# Designing an antibody Fv against a bacterial SirA-like protein

The starting design is an antibody Fv whose loops lie across the strands of a bacterial response regulator SirA-like protein and reach a neighbouring loop. All structures and binding effects here are computed, reflecting a model's judgement of each interface rather than any measurement.

Target: MKGNSNATVHKLDLSGVACPINYVKAKLKLDEINGGEYLEIILDDGQPIKNVPLSLEQDGHKVTEKVKFGLRQWKITVKKGTCC

Starting design: VH: EVQLVESGGGLVQPGGSLRLSCAASGFTSSNYLESWVRQAPGKGLEWVSLIENSGETVYADSVKGRFIISRDNSKNTLYLQMNSLRAEDTAVYYCARDDFHPNFDVWGQGTTVTVSS VL: DIQLTQSPSFLSASVGDRVTITCRASQGINYALAWYQQKPGKAPKLLIYGAFRLQSGVPSRFSGSGSGTEFKLTISSLQPEDFATYYCQQYYDYGKWTFGQGTRLEIK

Predicted structure:
Amino acid sequence: MKGNSNATVHKLDLSGVACPINYVKAKLKLDEINGGEYLEIILDDGQPIKNVPLSLEQDGHKVTEKVKFGLRQWKITVKKGTCC
Amino acid sequence: EVQLVESGGGLVQPGGSLRLSCAASGFTSSNYLESWVRQAPGKGLEWVSLIENSGETVYADSVKGRFIISRDNSKNTLYLQMNSLRAEDTAVYYCARDDFHPNFDVWGQGTTVTVSS
Amino acid sequence: DIQLTQSPSFLSASVGDRVTITCRASQGINYALAWYQQKPGKAPKLLIYGAFRLQSGVPSRFSGSGSGTEFKLTISSLQPEDFATYYCQQYYDYGKWTFGQGTRLEIK
């Protein structure tokens, strides 16, 4: 599979940031990048990892990776959608 | 230039102790998740232990209770205190850095630990 | 624990060949797989992360694919400097990271 291996990957650390502010920051960061680019986001366990990925997918982005990134944190990778 | 340099390896008898050091340069050690990964002669890679930027630690079952990972922020240095050493702990020990994705983007060149009578 | 099994364990190939190495996980790990290259006497070098993402500075002849339980590393046109041992690593299970047994690639 020829993935988009050369696509720019952006980073955003939202550790310690509660809902809904974490979602707002992720949305704003995604607005700054081009469609098809990636954003890696660190989120706390609990409400952040439950809610932020769902909200971003409802916005038309795709969560391509969700892994633990510490005892109390997660990393997600989000591909910016190309429409609407 | 980002670098990790291990030291402190050597020959030790079973039951003995040894402390490995990993000096970081070009970045602040406490801002990263750092691990020790070892490789027995002619064998593959085995993750040993990690320390988070928060200071939290995790150990592989094979070393839990015998090894202690720690970090001295004033010296920008990671340590591995190895106690109650066994022949199966014989390996090259690497320190490695994990930057924002849990995989190792920077490795040291390794230090050799030999546990033999 | 999640076991990774690489195939083949040993491979002999010529410069210019297309080479594929497979890594199979004992349970699903989504895309949480990395590939490393290790030359004799040297530390491993990260090639691929997220199953398909090329690490900065790695030649584009390297590519990764797969998800879930089956993953492949492909070298599209083998170069002399590519003779090494290759390892896959899962990072799905935090604090219980494991590596494949390795695939040694030698020049024919």
């Amino acid at each position: 599979m020829k993935g988009n291996s050369n696509a720019t990957v952006h980073k955003l650390d939202l550790s310690g940031v509660a809902c809904p502010i974490n979602y707002v920051k992720a949305k704003l960061k995604l607005d700054e990048i081009n469609g098809g680019e990636y954003l890696e986001i660190i989120l706390d366990d609990g409400q952040p990892i439950k809610n932020v990925p769902l909200s971003l997918e409802q916005d038309g982005h795709k969560v391509t990776e969700k892994v633990k990134f510490g005892l109390r944190q997660w990393k997600i990778t989000v591909k910016k959608g190309t429409c609407c | 230039e980002v670098q990790l340099v291990e030291s402190g390896g050597g020959l030790v008898q079973p039951g003995g102790s040894l402390r490995l050091s990993c000096a970081a340069s070009g970045f602040t050690s406490s801002n990263y998740l750092e691990s020790w990964v070892r490789q027995a002669p002619g064998k593959g890679l085995e993750w040993v232990s990690l320390i988070e930027n928060s200071g939290e630690t995790v150990y592989a079952d094979s070393v839990k209770g015998r090894f202690i990972i720690s970090r001295d922020n004033s010296k920008n240095t990671l340590y591995l205190q190895m106690n109650s050493l066994r022949a199966e702990d014989t390996a090259v020990y690497y320190c490695a850095r994990d930057d924002f994705h849990p995989n190792f983007d920077v490795w040291g060149q390794g230090t050799t630990v030999t546990v033999s009578s | 624990d999640i076991q990774l099994t690489q195939s083949p364990s040993f491979l002999s190939a010529s410069v210019g060949d297309r080479v594929t190495i497979t890594c199979r996980a004992s349970q699903g790990i989504n895309y949480a797989l990395a590939w490393y290259q290790q030359k004799p006497g040297k530390a491993p070098k990260l090639l691929i992360y997220g199953a398909f993402r090329l690490q900065s500075g790695v030649p584009s002849r390297f590519s990764g694919s797969g998800s879930g339980t089956e993953f492949k590393l492909t070298i599209s046109s083998l170069q002399p400097e590519d003779f090494a041992t290759y390892y896959c690593q899962q990072y799905y299970d935090y604090g219980k990271w494991t590596f494949g047994q390795g695939t040694r690639l030698e020049i024919k």

HC and LC mark the antibody's heavy and light chains, each numbered sequentially; residues without a chain label belong to the target. HC Phe100 rests against Lys11, Leu12, Asp13, Glu40 and Ile42, while LC Tyr94 lies along Lys68 through Leu71. LC Tyr91 hydrogen-bonds to Glu65, HC His101 to Glu40 and HC Glu52 to the Leu71 backbone, and HC Glu56 forms a salt bridge with Arg72. Each candidate is compared with the parent, the best design so far.

Candidate 1. What comes of changing HC aspartate 98 to serine, in CDR-H3? Prediction: binding is much stronger. The aspartate only grazes Phe69, whereas serine settles against it, as does HC Leu33. HC His101 loses its hydrogen bond to Glu40. A small, neutral residue probably suits the greasy phenyl ring better than a carboxylate, which prefers water. This becomes the parent.

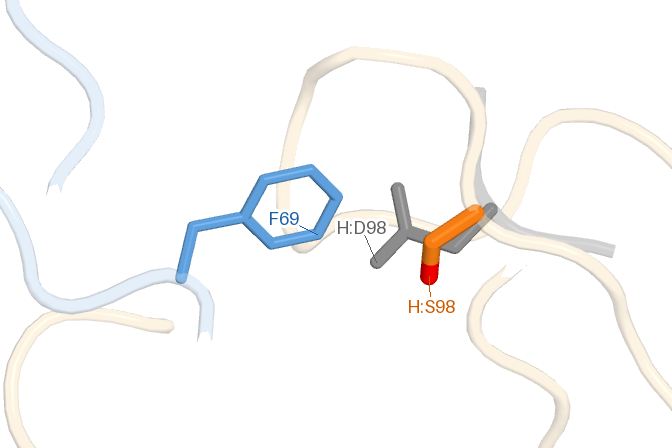
HC aspartate 98 to serine beside Phe69, with old side chains gray, new ones orange and target residues blue in all close-ups. Each close-up shows one of several predicted models, with close polar atoms joined by dashes; the description keeps to bonds found in a majority of the models.

Candidate 2. How about HC valine 58 to leucine in CDR-H2, with HC proline 102 to isoleucine in CDR-H3? Prediction: the design is far less likely to bind, by the model. In the parent, the valine touches Leu71 and the proline meets Val67 and Phe69. The variant cannot be placed reliably. Losing proline may loosen the loop, but either replacement could be responsible.

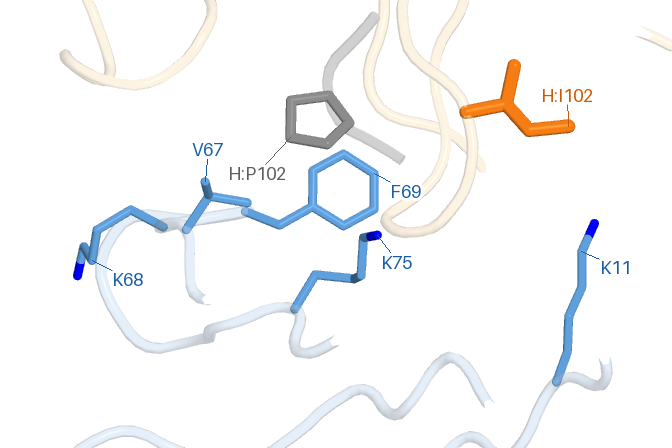
HC proline 102 to isoleucine, laid onto the parent's pose near Val67, Lys68 and Phe69.

Candidate 3. What if LC tyrosine 94, in CDR-L3, goes to glycine? Prediction: affinity decreases sharply. The tyrosine covers Lys68, Phe69, Gly70 and Leu71, where a strand runs into a loop. With glycine, the model finds no dependable binding arrangement, probably because that broad covering surface is gone.

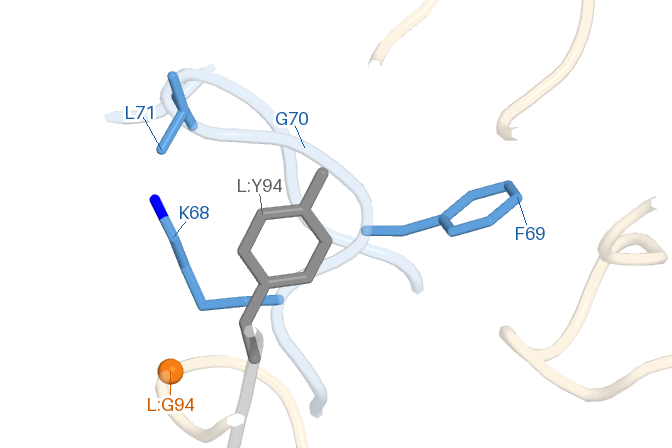
LC tyrosine 94 to glycine, laid onto the parent's pose beside Lys68 through Leu71.

Candidate 4. What follows from HC phenylalanine 100 to leucine in CDR-H3, plus LC tyrosine 91 to glutamate in CDR-L3? Prediction: binding is greatly reduced. The phenylalanine spans the patch from Lys11 to Ile42, and the tyrosine bonds to Glu65 while touching Val67. The variant's position is uncertain. Leucine offers less surface and glutamate could repel Glu65, though these effects cannot be separated.

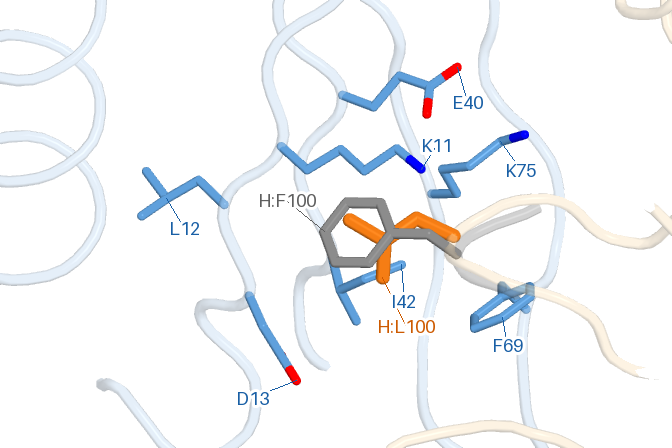
HC phenylalanine 100 to leucine among Lys11, Leu12, Asp13, Glu40 and Ile42.

Candidate 5. And HC histidine 101 to lysine in CDR-H3, with LC tyrosine 91 to tryptophan? Prediction: the pair badly underperforms in silico. The parent's histidine hydrogen-bonds to Glu65 and Lys75, and its tyrosine also bonds to Glu65. No trustworthy complex emerges for the variant. Lysine may be repelled by Lys75, while tryptophan is bulkier and lacks tyrosine's hydroxyl.

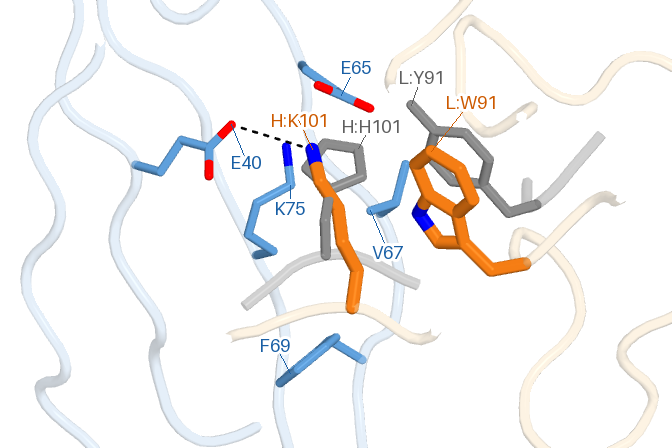
HC histidine 101 to lysine and LC tyrosine 91 to tryptophan near Glu65, Val67 and Lys75.

Candidate 6. In CDR-L1, what do LC tyrosine 31 to leucine and LC alanine 32 to glutamate do? Prediction: binding is much weaker. In this parent the tyrosine touches Met1, and the alanine sits just within reach of Glu65 and Val67. The model cannot settle on a placement for the variant. A larger, negative side chain beside Glu65 is a plausible culprit, although the lost ring may matter too.

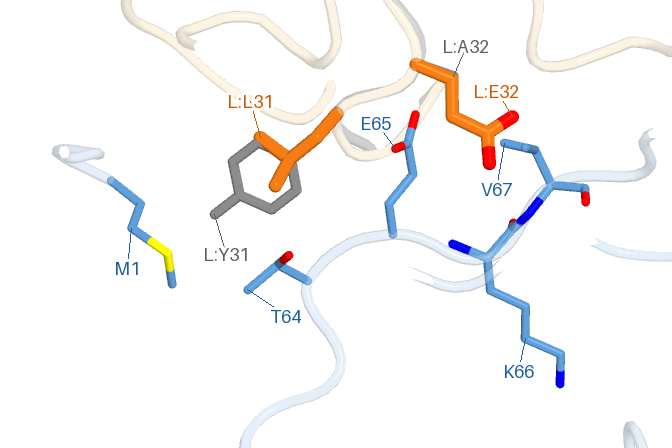
LC tyrosine 31 to leucine and LC alanine 32 to glutamate, laid onto the parent's pose near Met1, Thr64, Glu65 and Val67.

Candidate 7. What about HC asparagine 31 to lysine in CDR-H1, alongside LC arginine 53 to leucine in CDR-L2? Prediction: affinity increases. HC position 31 makes no lasting contact either way. Leucine keeps the arginine's contact with Tyr38 and adds Val9, a natural match for a nonpolar side chain. LC Tyr49 gains a hydrogen bond to Glu40, while LC Phe52 leaves Gly3. The contacts point to leucine, but it is not tested alone. Both replacements pass into the new parent.

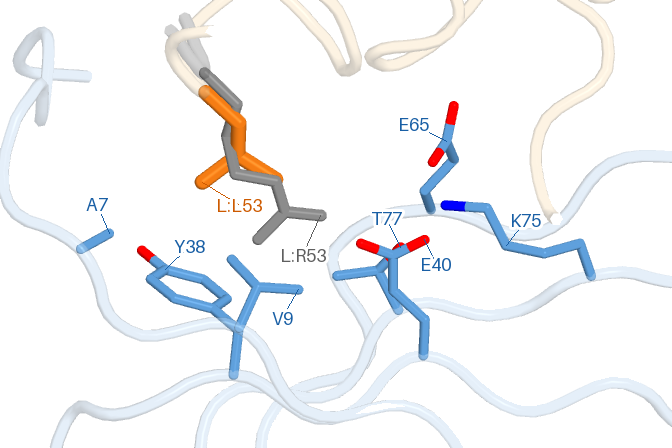
LC arginine 53 to leucine near Val9, Tyr38 and Glu40.

Candidate 8. What happens with LC tyrosine 94 to glutamine? Prediction: this design is much less likely to bind, by the model. The tyrosine's contacts along Lys68 through Leu71 give way to an unreliable placement. Glutamine has length and hydrogen-bonding ability, yet fares poorly as glycine does, suggesting that the flat aromatic face is what counts.

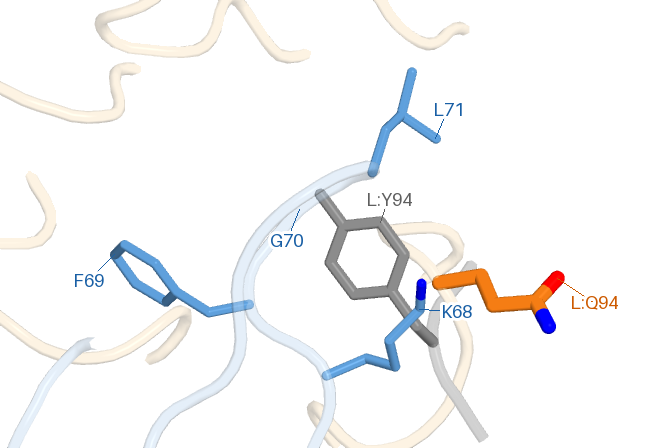
LC tyrosine 94 to glutamine beside Lys68, Phe69, Gly70 and Leu71.

Candidate 9. How does CDR-L3 respond to LC tyrosine 91 to valine and LC tyrosine 94 to serine? Prediction: binding weakens greatly. Together the tyrosines cover Glu65 and the stretch from Val67 to Leu71, and without them the model has no clear fit. Valine cannot make the side-chain bond to Glu65, but losing LC Tyr94 could explain the result by itself.

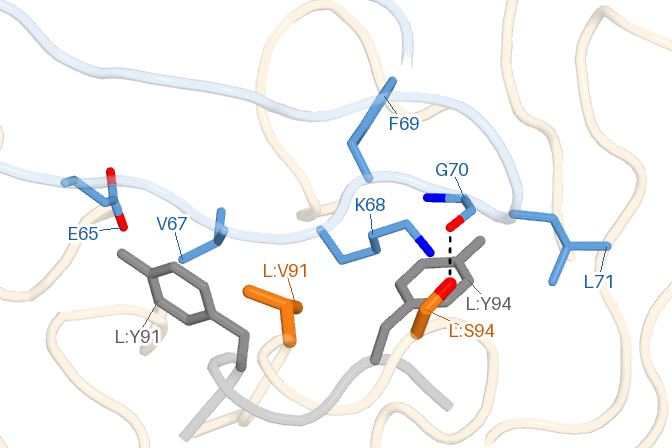
LC tyrosine 91 to valine and LC tyrosine 94 to serine along Glu65 and Val67 through Leu71.

Candidate 10. What is the effect of HC proline 102 to leucine, with LC glycine 50 to histidine in CDR-L2? Prediction: affinity falls steeply. Glycine only brushes Glu65, whereas histidine bonds to Thr64 and Glu65 and touches Thr77. Leucine keeps the proline's contact with Phe69 but loses Val67, and HC Leu33 and HC Ser98 both leave Phe69. The new hydrogen bonds apparently do not make up for the disturbed fit around that ring.

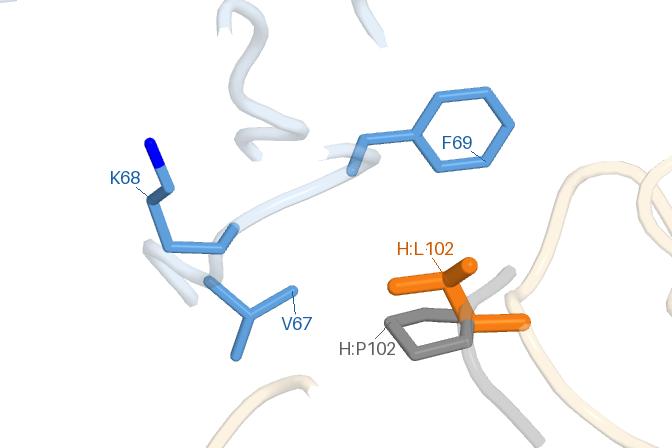
HC proline 102 to leucine near Val67, Lys68 and Phe69.

Candidate 11. What if HC serine 98 goes to methionine and HC phenylalanine 100 to threonine? Prediction: binding is heavily reduced. Methionine fails to keep serine's contact with Phe69, and LC Tyr94 loses that ring too. Threonine hydrogen-bonds to Lys11 but gives up phenylalanine's wide footprint. Either loss could account for the drop.

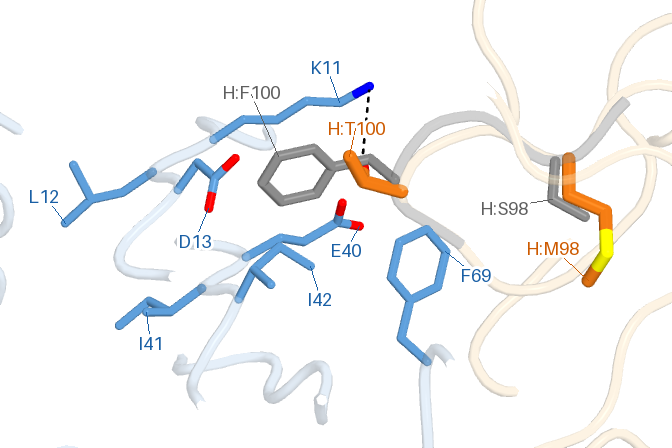
HC serine 98 to methionine and HC phenylalanine 100 to threonine near Lys11, Glu40, Ile42 and Phe69.

Candidate 12. How does HC aspartate 99 to glutamate fare with HC phenylalanine 100 to leucine? Prediction: it underperforms in silico by a wide margin. The parent's aspartate forms a salt bridge with Lys11, next to the phenylalanine's patch. The variant has no convincing docked position. Glutamate keeps the charge but lengthens the reach, and leucine removes the ring, so either may spoil the fit.

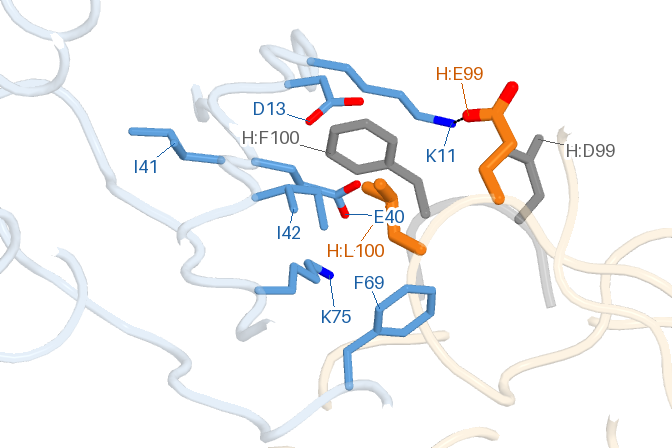
HC aspartate 99 to glutamate and HC phenylalanine 100 to leucine near Lys11, Asp13, Glu40 and Ile42.

Candidate 13. What about HC phenylalanine 100 to tryptophan and LC leucine 53 to tyrosine? Prediction: binding is far weaker. Tryptophan touches the same residues as phenylalanine. Tyrosine keeps Val9 but trades Tyr38 for Ser5, while LC Phe52 also loses Tyr38 and LC Tyr49 loses its bond to Glu40. Extra bulk may unseat the light chain here, though neither replacement can be singled out.

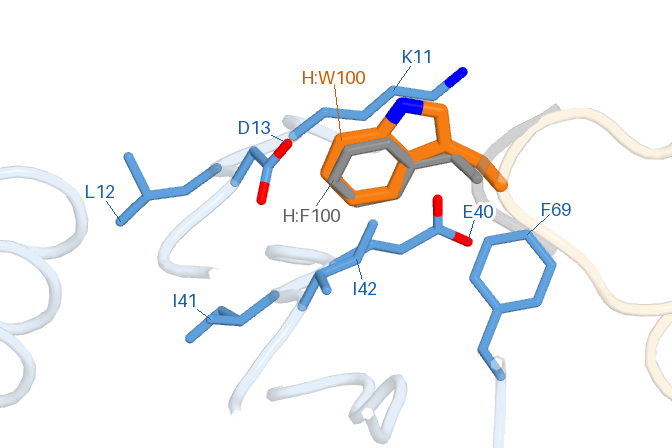
HC phenylalanine 100 to tryptophan among Lys11, Leu12, Asp13, Glu40, Ile41 and Ile42.

Candidate 14. What do LC tyrosine 49 to valine, in the framework, and LC tyrosine 92 to leucine, in CDR-L3, bring? Prediction: binding is essentially unchanged. Valine gives up the hydrogen bond to Glu40. Leucine just reaches Val67 from a position that had no stable contact, and LC Phe52 regains Gly3. The Glu40 bond seems dispensable, unless those gains offset it. The parent stays.

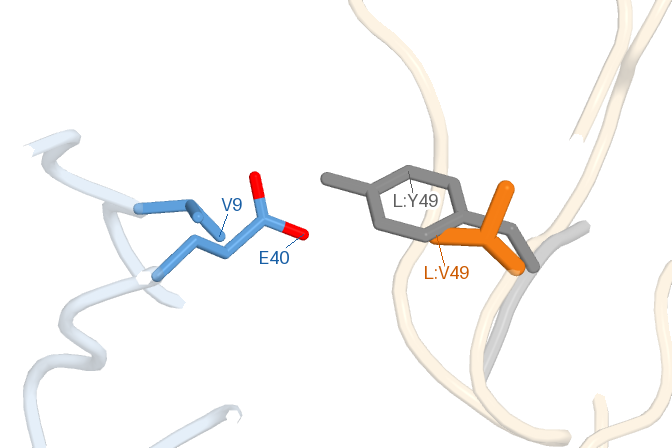
LC tyrosine 49 to valine near Val9 and Glu40.

Candidate 15. Within CDR-L2, what results from LC glycine 50 to valine and LC phenylalanine 52 to tryptophan? Prediction: affinity decreases greatly. Valine skims Glu40 and Lys75 as well as Glu65, and tryptophan adds Gly3 and Ala7 to phenylalanine's Met1 and Tyr38. However, HC Leu33 loses Phe69, HC Phe100 loses Ile41 and HC Pro102 loses Val67. Added light-chain bulk may shift the heavy chain out of place.

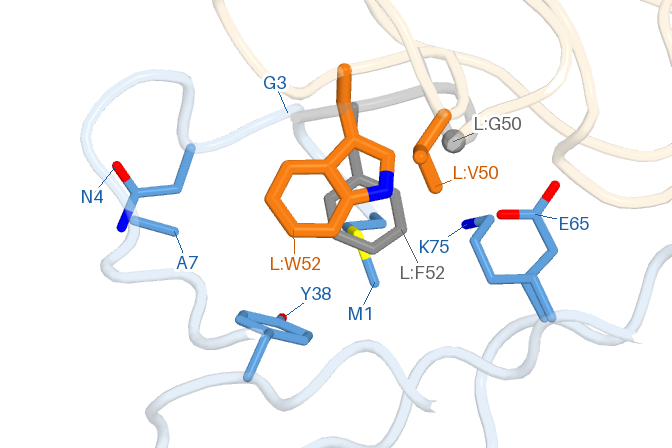
LC glycine 50 to valine and LC phenylalanine 52 to tryptophan near Met1, Gly3, Tyr38 and Glu65.

Candidate 16. And HC histidine 101 to serine, together with LC tyrosine 49 to histidine? Prediction: the pair outperforms the parent in silico. HC His101 now has only glancing contact with Glu40, Phe69 and Lys75, whereas serine hydrogen-bonds to Lys75. LC His49 preserves the bond to Glu40, LC Phe52 picks up Gly3, and HC Phe100 loses Ile41. Compact polar groups may fit these charged neighbours better, though the credit cannot be divided. Both replacements carry forward.

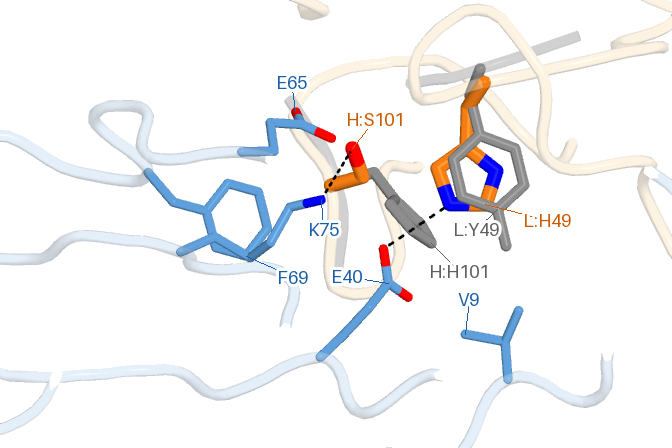
HC histidine 101 to serine and LC tyrosine 49 to histidine near Glu40, Phe69 and Lys75.

Candidate 17. What happens on returning HC serine 98 to aspartate and changing LC tyrosine 31 to phenylalanine? Prediction: binding is much reduced. Phenylalanine retains the tyrosine's contact with Thr64. Aspartate again only grazes Phe69, and HC Leu33 loses it, although HC Ser101 gains a bond to Glu40. This mirrors candidate 1, making aspartate the likelier cause.

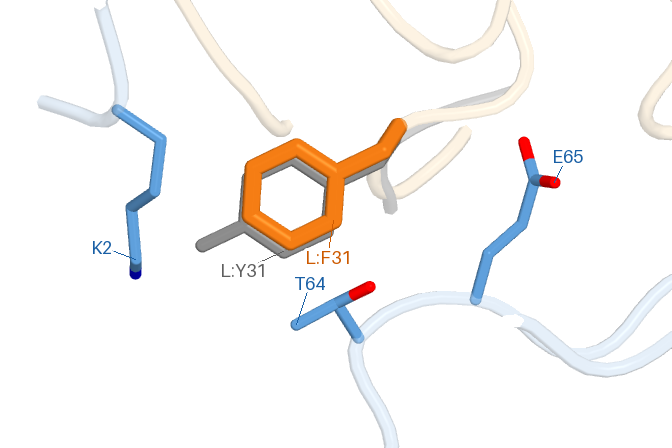
LC tyrosine 31 to phenylalanine near Lys2, Thr64 and Glu65.

Candidate 18. What does LC tryptophan 97 to phenylalanine do in CDR-L3? Prediction: affinity stays about level. Neither ring makes sustained contact with the target. HC Asp99 nestles against Lys11 while HC Pro102 loses Val67, small shifts that may cancel. The parent is kept.

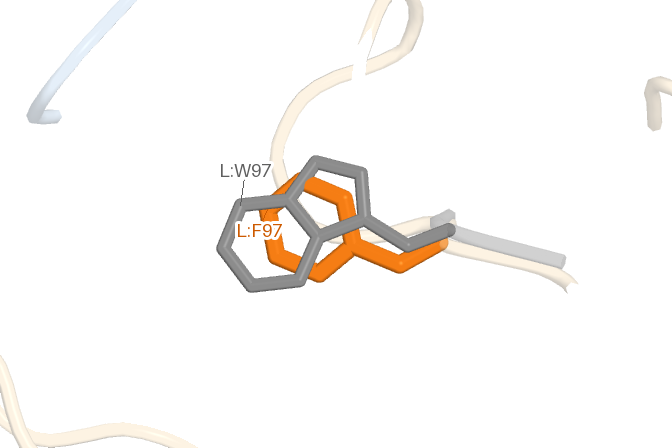
LC tryptophan 97 to phenylalanine, with no target residue close enough to be drawn.

The best design overall is candidate 16, with a confidently modelled interface and much stronger predicted binding than the start. It carries HC Lys31, HC Ser98, HC Ser101, LC His49 and LC Leu53.

Final design: VH: EVQLVESGGGLVQPGGSLRLSCAASGFTSSKYLESWVRQAPGKGLEWVSLIENSGETVYADSVKGRFIISRDNSKNTLYLQMNSLRAEDTAVYYCARSDFSPNFDVWGQGTTVTVSS VL: DIQLTQSPSFLSASVGDRVTITCRASQGINYALAWYQQKPGKAPKLLIHGAFLLQSGVPSRFSGSGSGTEFKLTISSLQPEDFATYYCQQYYDYGKWTFGQGTRLEIK

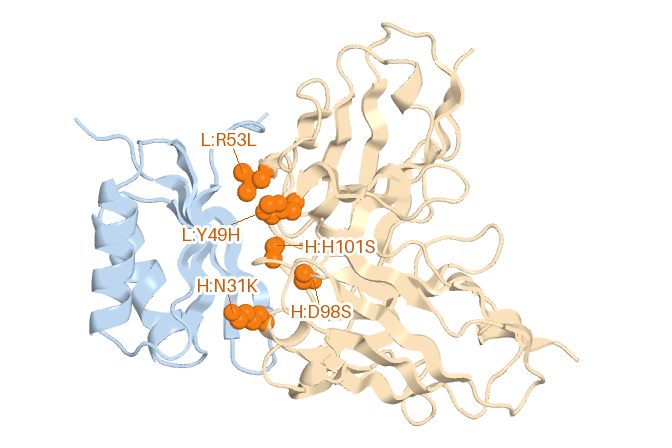
The whole final complex, with the target pale blue, the binder pale orange and side chains that differ from the start as orange spheres.

What does this target want from a binder? The predictions favor a close, uncharged fit around Phe69, supplied by HC Leu33, HC Ser98 and HC Pro102, with an aromatic LC Tyr94 along Lys68 through Leu71. The evidence is clearest for HC Ser98 and LC Tyr94, where replacements are tested singly. The predictions also favor keeping HC Phe100 over the patch from Lys11 to Ile42 and LC Tyr91 at Glu65 and Val67, though these are only changed alongside other residues.

Around that core, the favored design sets nonpolar LC Leu53 against Val9 and Tyr38. It gives charged residues polar or oppositely charged partners: HC Ser101 for Lys75, LC His49 for Glu40, HC Asp99 for Lys11 and HC Glu56 for Arg72. The predictions argue against aspartate at HC position 98, against removing the ring at LC position 94 and, more tentatively, against replacing HC Pro102 or enlarging LC Gly50. New contacts elsewhere appear to be a poor trade for loosening the fit around Phe69.